Biochemist: The target is a bZIP transcription factor from Paenibacillus, possibly just one domain of it.

Target sequence: MYVIFYEYIGGTKGRVRGWKEPEDDEPDYDLMFVLVDELPELYRDGNVSYVDINTGDITFEPIPQPEPSGETLPDKVDRLEQENAQLRGQIEGANAEVARLNDDFTAFLEEYYLGGA

Starting minibinder: SMTMSEKFYELLKKAKKNPKDKKERKKLLLQLFKVYINIVGYPISLLEFYLKQNGNKDDKYKSELKTAKKEFKKYKKKEKKVKSQ

Co-folded model of the target and the binder:
Amino acid sequence: MYVIFYEYIGGTKGRVRGWKEPEDDEPDYDLMFVLVDELPELYRDGNVSYVDINTGDITFEPIPQPEPSGETLPDKVDRLEQENAQLRGQIEGANAEVARLNDDFTAFLEEYYLGGA
Amino acid sequence: SMTMSEKFYELLKKAKKNPKDKKERKKLLLQLFKVYINIVGYPISLLEFYLKQNGNKDDKYKSELKTAKKEFKKYKKKEKKVKSQ
Repeated sequence: MYVIFYEYIGGTKGRVRGWKEPEDDEPDYDLMFVLVDELPELYRDGNVSYVDINTGDITFEPIPQPEPSGETLPDKVDRLEQENAQLRGQIEGANAEVARLNDDFTAFLEEYYLGGA
Repeated sequence: SMTMSEKFYELLKKAKKNPKDKKERKKLLLQLFKVYINIVGYPISLLEFYLKQNGNKDDKYKSELKTAKKEFKKYKKKEKKVKSQ
């Protein structure tokens, strides 16, 4: 497995910040990561590289354009409020997912250590 | 593309079959730790981004971030123990 480090930027998207080989130490707490089986193309000239933080799929987008000039302050407030509501839902969903996997993983570890001791 | 949770359950199925080869069992266990640690990291990313956008004012999510980081660190320590065996 290869490790791709990212900086989360919203939705399911992280900005690629680096990678390390499978035999290296664990990633630091300052950067989040995603695991991939094979190292993909991570960089492309004239583009910003993004990783899907759920799947590890890489995408490239041209260097970002300036913000649209037509967005009013009320429209920006509405957009940010919608983004925050979506983030809260994603956090709740992610926490529920972790709790579910934790139940299954801890049950397995208890059996593994009892059975393998 | 397979999600990290789908990968976790695929690995869990293989590990539960309890391969007789101790080297294969340890390999599967270490892969489970790596995938699980990645999954715990996802809410950390979301929580840090949310709190940064909202000026670190939300005590509920600050507490959840602390808890998530504690779980992340706990399982990284457990993984290192297994590697050293």

Structural biologist: All structures and effects on binding here are computed predictions, not laboratory measurements.

Biochemist: The first variant makes L46I and K62L in the binder. Leu46, in helix 2, lies against the target's Tyr8, Leu87, Gln90 and Ile91, while Lys62, in helix 3, has no lasting contact. What happens?

Structural biologist: Computed binding goes up, and this becomes the parent. Ile46 keeps Tyr8, Gln90 and Ile91, and Leu62 stays clear of the target. The branched isoleucine may fit this largely hydrophobic patch better, but either mutation could be responsible.

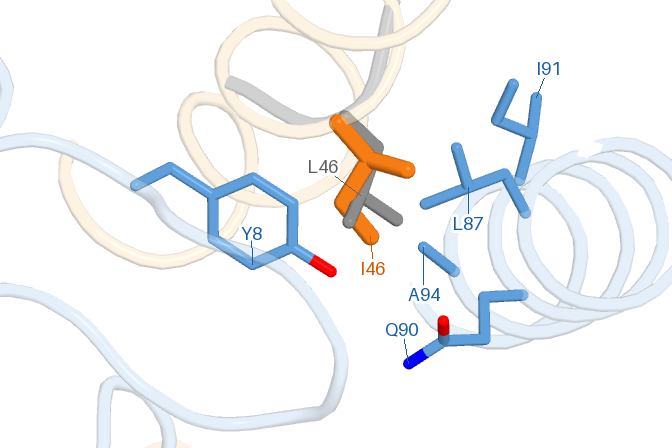
L46I beside target Tyr8, Leu87, Gln90 and Ile91, with the old side chain gray, the new one orange and target residues blue. Only one of the repeated predictions is pictured each time, with dashes for its possible hydrogen bonds; some don't hold up in repeat predictions, and the text doesn't count them.

Biochemist: What about F8V with Y50L? Phe8, in the binder's helix 1, touches target Leu101 and Phe105. Tyr50 covers target Asn84, Leu87, Arg88 and Ile91, with a hydrogen bond to Arg88.

Structural biologist: That ranks far worse. Val8 no longer reaches Phe105, and Leu50 gives up Arg88 and Ile91. Smaller side chains probably cover too little of the target's helix, though I can't divide the blame.

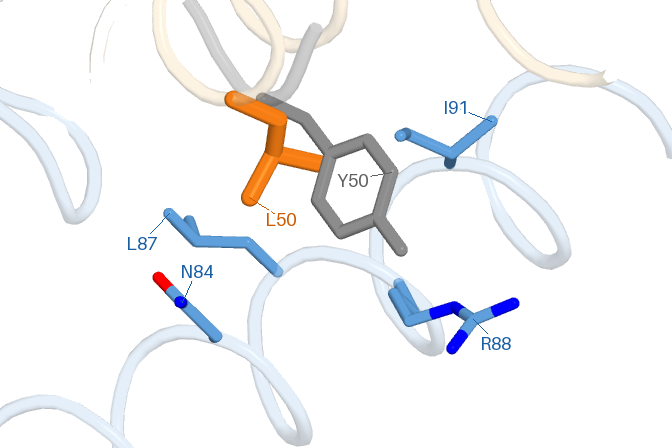
Y50L with target Asn84, Leu87, Arg88 and Ile91.

Biochemist: And K34S alone? Lys34, in helix 2, forms a salt bridge with the target's Glu26.

Structural biologist: It ranks better and joins the parent. The bridge is gone, but Ser34 and the binder's Ile37 now rest on target Leu35. A small side chain may let the helix settle against that strand, and an exposed salt bridge is often worth little.

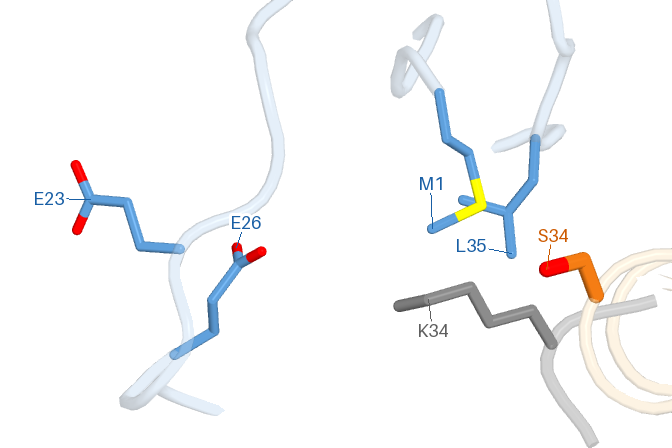
K34S among target Met1, Glu23, Glu26 and Leu35.

Biochemist: Now S34F with Y61W. Ser34 has that Leu35 contact, and Tyr61, in helix 3, leans on target Arg88 and Ile91 and hydrogen-bonds to Glu92.

Structural biologist: The variant ranks far worse, with no reliable placement on the target. Both mutations add bulk, so crowding is plausible, but there are no trustworthy contacts to check.

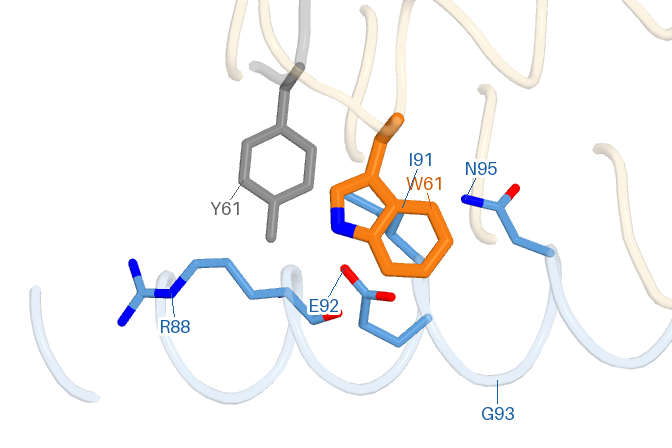
Y61W laid onto the parent's pose, near target Arg88, Ile91 and Glu92.

Biochemist: How do A15W and Y42F fare? Ala15 touches target Phe108. Tyr42 sits against target Thr12, Ile53 and Ala94 and hydrogen-bonds to the backbone of Gly11.

Structural biologist: Computed binding goes down. Trp15 adds target Tyr112, but the binder's Lys16 loses Phe108. Phe42 touches only Ile53 and Asn54 of the target. The missing hydroxyl may have anchored the ring to the Gly11 loop, although the tryptophan could also be costly.

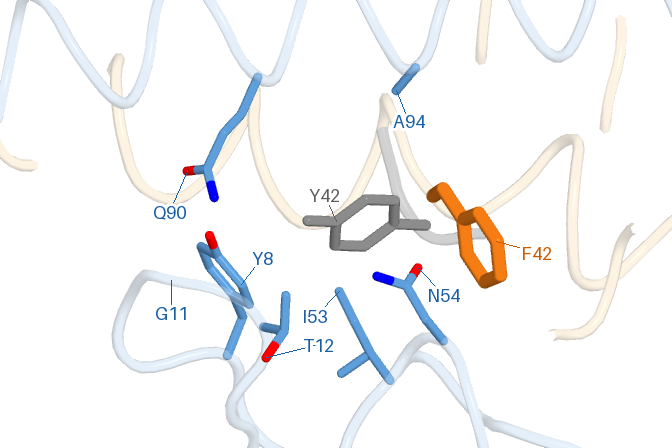
Y42F with target Gly11, Thr12, Ile53, Asn54 and Ala94.

Biochemist: Take S34V with N54L. Ser34 rests on target Leu35, and the binder's Asn54 hydrogen-bonds to target Asn84.

Structural biologist: This ranks far worse, and the complex can't be modelled with confidence. Leucine's side chain cannot make that hydrogen bond, and valine may be awkward at 34, but both explanations are guesses.

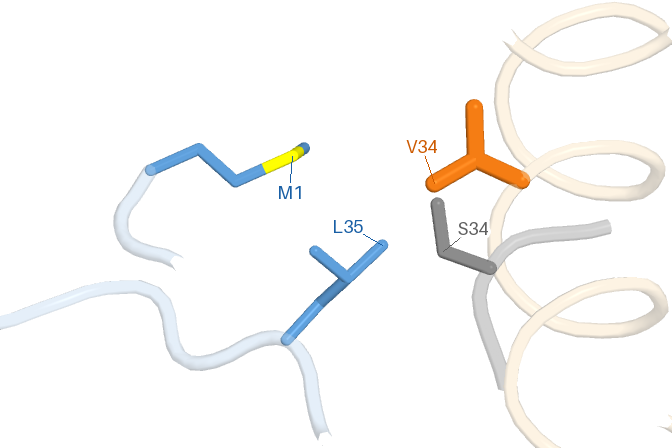
S34V beside target Met1 and Leu35.

Biochemist: What does I46M do? In the current parent, Ile46 nestles among target Tyr8, Leu87, Gln90 and Ile91.

Structural biologist: It lowers computed binding. Met46 trades Leu87 for Ala94, and the binder's Ser34 loses target Leu35. A compact side chain probably fills this site better than a long, flexible one.

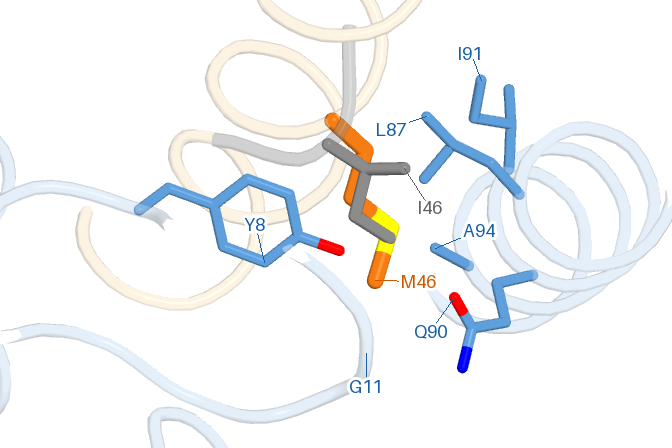
I46M with target Tyr8, Leu87, Gln90, Ile91 and Ala94.

Biochemist: And F72Y? Phe72, in helix 3, lies on the target's Met32 and Phe33.

Structural biologist: The parent stays, because this ranks worse. Tyr72 holds Phe33 but loses Met32. The added hydroxyl may be unwelcome on so nonpolar a surface.

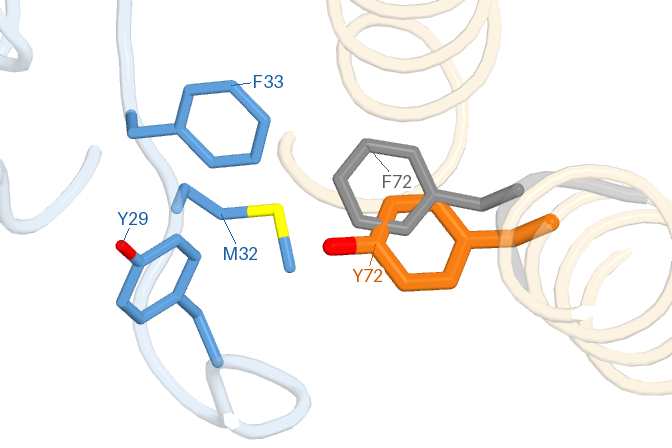
F72Y near target Tyr29, Met32 and Phe33.

Biochemist: Next come F8I, L32N and Y36L. The binder's Phe8, Leu32 and Tyr36 all meet target Phe105. Phe8 and Tyr36 also touch Leu101, Leu32 touches Phe108, and Tyr36 hydrogen-bonds to Asn102.

Structural biologist: Together they rank far worse, and no dependable pose emerges. Removing two rings and making a leucine polar likely dismantles the hydrophobic cluster around Phe105.

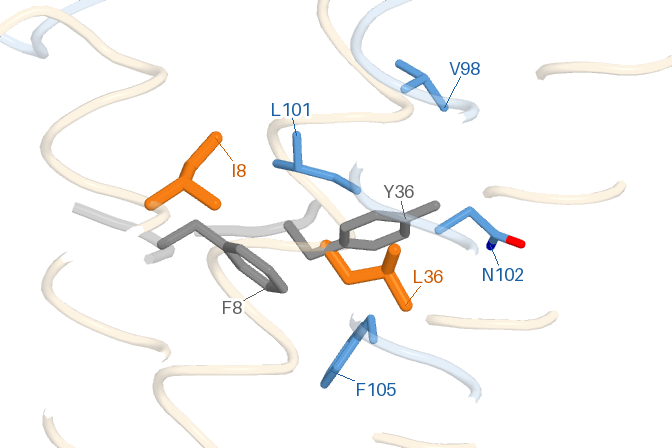
Y36L and F8I laid onto the parent's pose, with target Leu101, Asn102 and Phe105.

Biochemist: What of F8R, A15L and I44L? On the target, Phe8 contacts Leu101 and Phe105, Ala15 contacts Phe108, and Ile44 contacts Met32.

Structural biologist: Computed binding falls sharply, and the binder's position is uncertain. A charge between hydrophobic residues is one suspect. Every replacement of Phe8 so far has fared badly, though always alongside other mutations.

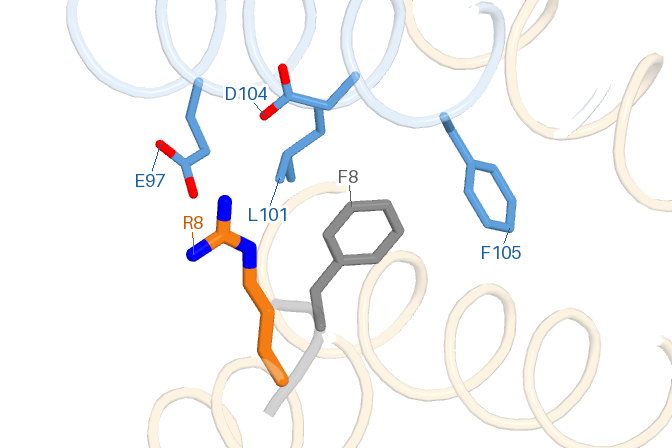
F8R with target Glu97, Leu101, Asp104 and Phe105.

Biochemist: Consider M4K, Y42A and I46M. Met4 touches target Asn54 and Thr55, and its backbone bonds to that of Asn54. Tyr42 spans target Gly11, Thr12, Ile53 and Ala94, and Ile46 sits by Tyr8 and Leu87.

Structural biologist: That combination ranks far worse. Lys4 keeps the backbone bond and adds one to Ile53, but loses Thr55. Ala42 makes no lasting contact, and Met46 again swaps Leu87 for Ala94. I46M is already unfavorable alone, and removing the ring at 42 probably deepens the loss.

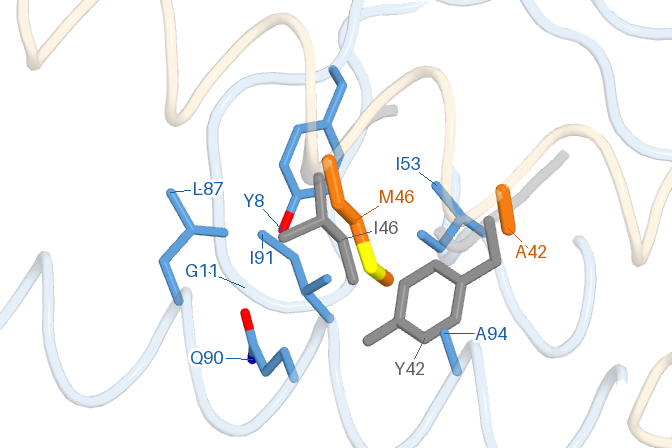
I46M and Y42A with target Tyr8, Gly11, Ile53, Leu87 and Ala94.

Biochemist: How about Y9F with L12M, in helix 1? Tyr9 touches target Leu101 and hydrogen-bonds to Asp104, while Leu12 lies on target Phe108.

Structural biologist: Down goes computed binding. Phe9 retains only Leu101, Met12 touches Asp104 as well as Phe108, and the binder's Tyr42 loses its bond to Gly11. Position 9 may need a polar group for the acidic residues nearby, but its effect isn't isolated.

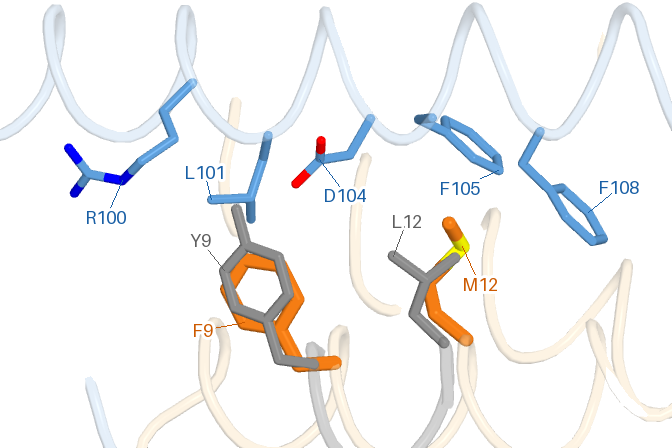
Y9F and L12M with target Leu101, Asp104 and Phe108.

Biochemist: And N38Q? Asn38, in helix 2, sits on target Val34 and Leu35 and hydrogen-bonds to the Leu35 backbone.

Structural biologist: It ranks worse. Gln38 keeps the bond but shifts onto Phe33 and Val34, and the binder's Ser34 and Ile37 both lose Leu35. Making that same bond with a longer side chain may push the helix away from the strand.

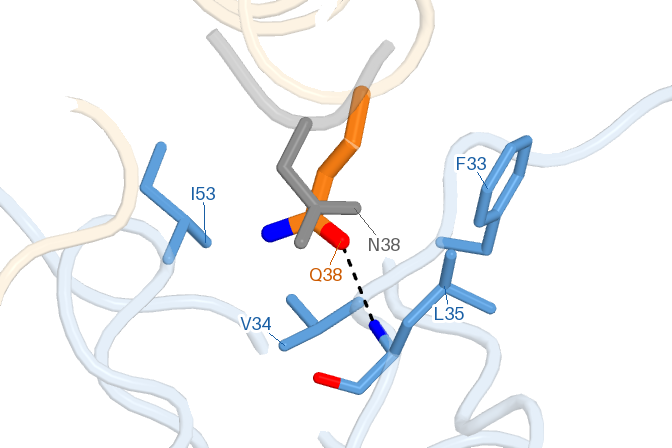
N38Q beside target Phe33, Val34 and Leu35.

Biochemist: Then Y9R, Q53R and N54H. Tyr9 contacts target Leu101 and Asp104, and the binder's Gln53 and Asn54 each hydrogen-bond to target Asn84.

Structural biologist: Computed binding goes up, so all three pass into the parent. Arg9 gives up Asp104 but keeps Leu101 and forms a salt bridge with Glu97, despite the target's Arg100 close by. Arg53 pairs with Glu83 and lies on Leu87, while His54 preserves the Asn84 bond. Arginine plausibly suits these sites by offering both a nonpolar stem and a positive tip, though no mutation can be credited separately.

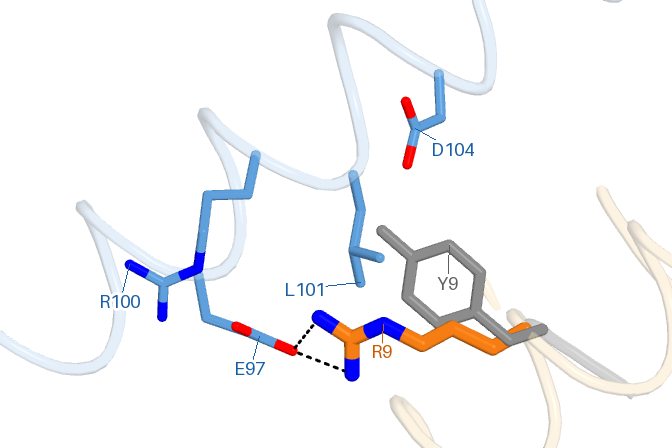
Y9R with target Glu97, Arg100, Leu101 and Asp104.

Biochemist: What about R25K, P43A and K76I? Arg25 grazes target Tyr112, Pro43 rests on target Ala94, and Lys76 lies along target Phe33.

Structural biologist: This variant ranks worse than the new parent. Lys25 settles on Tyr112, but Ala43 only brushes Ala94 and Val98, and Ile76 leaves Phe33, scarcely reaching Met1 and Leu35. Looser packing at 43 and 76 may outweigh the gain.

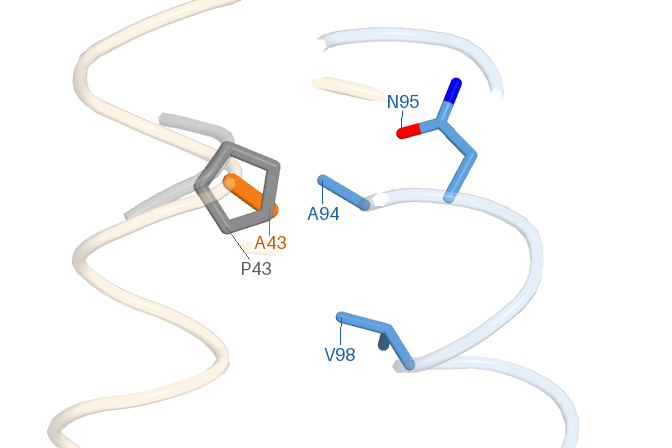
P43A near target Ala94, Asn95 and Val98.

Biochemist: And I39V with F49I, both in helix 2? Ile39 touches target Leu101, and Phe49 contacts target Tyr8, Ile9 and Leu87.

Structural biologist: There is a large drop in computed binding. Val39 keeps Leu101 and adds Val98, but Ile49 holds only Tyr8, which the binder's Ile46 now loses. The ring at 49 seems to bridge the target's strand and helix, making its removal the likelier cause.

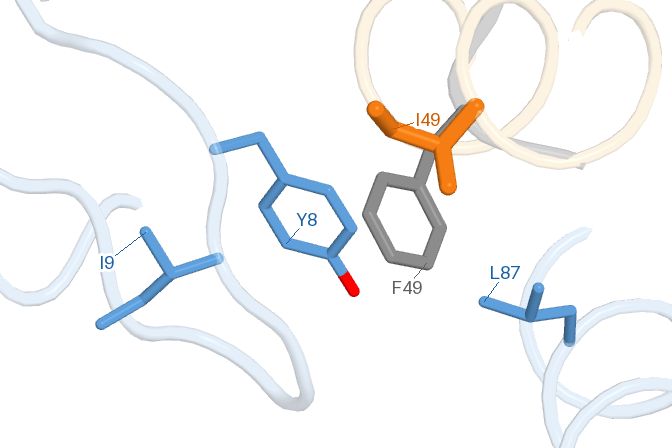
F49I with target Tyr8, Ile9 and Leu87.

Biochemist: How do N38W, L47I and Y75V do? Asn38 touches target Val34 and bonds to the Leu35 backbone. Leu47 touches target Ile91, and Tyr75 lies on target Phe105 and hydrogen-bonds to Asn102.

Structural biologist: Computed binding is essentially unchanged, and the parent is kept. Trp38 spreads over Phe33, Val34, Leu35 and Thr55 and bonds to the Ile53 backbone instead. Ile47 keeps Ile91, while Val75 loses touch with the target. Gains at 38 may offset losses at 75.

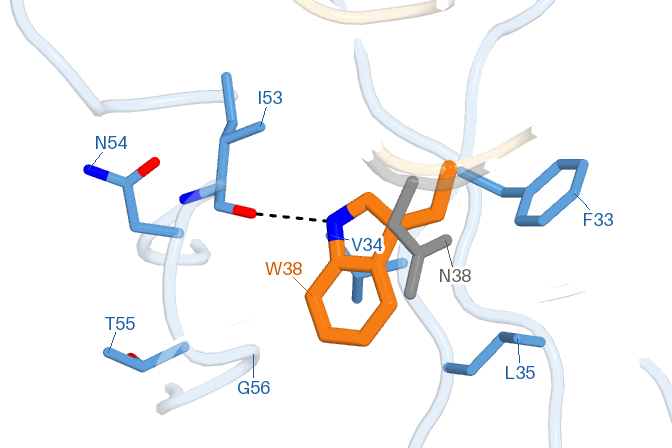
N38W with target Phe33, Val34, Leu35, Ile53 and Thr55.

Biochemist: Which design comes out best overall?

Structural biologist: The one carrying Y9R, K34S, L46I, Q53R, N54H and K62L. It ranks far better than the start, and its interface is predicted with confidence.

Final sequence: SMTMSEKFRELLKKAKKNPKDKKERKKLLLQLFSVYINIVGYPISILEFYLKRHGNKDDKYLSELKTAKKEFKKYKKKEKKVKSQ

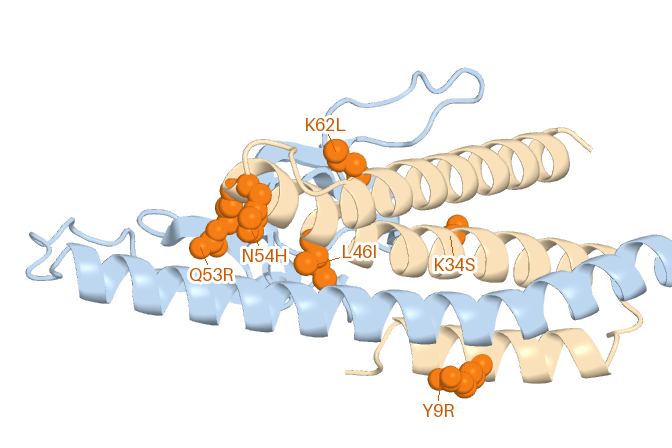
The whole final complex, with the target pale blue, the binder pale orange and side chains that differ from the start as orange spheres.

Biochemist: So what does this target want from a binder?

Structural biologist: The predictions favor broad hydrophobic cover along its helix. The binder's Phe8, Leu32 and Tyr36 gather around target Phe105, while Ile46, Phe49 and Tyr50 cover the stretch around Leu87 and Ile91. Tyr42 links that helix to the Gly11 loop, and Phe72 lies on Met32 and Phe33.

Around those patches, they favor polar partners: arginines at binder positions 9 and 53 facing Glu97 and Glu83, a hydrogen-bonding residue at 54 for Asn84, and a small serine at 34 near Leu35.

They disfavor methionine at 46, tyrosine at 72 and glutamine at 38, each tested alone. With less certainty, since the mutations come in groups, they argue against larger hydrophobic residues at 34, dropping the hydroxyl at 42, and replacing the rings at 8, 36, 42, 49 and 50 with smaller side chains.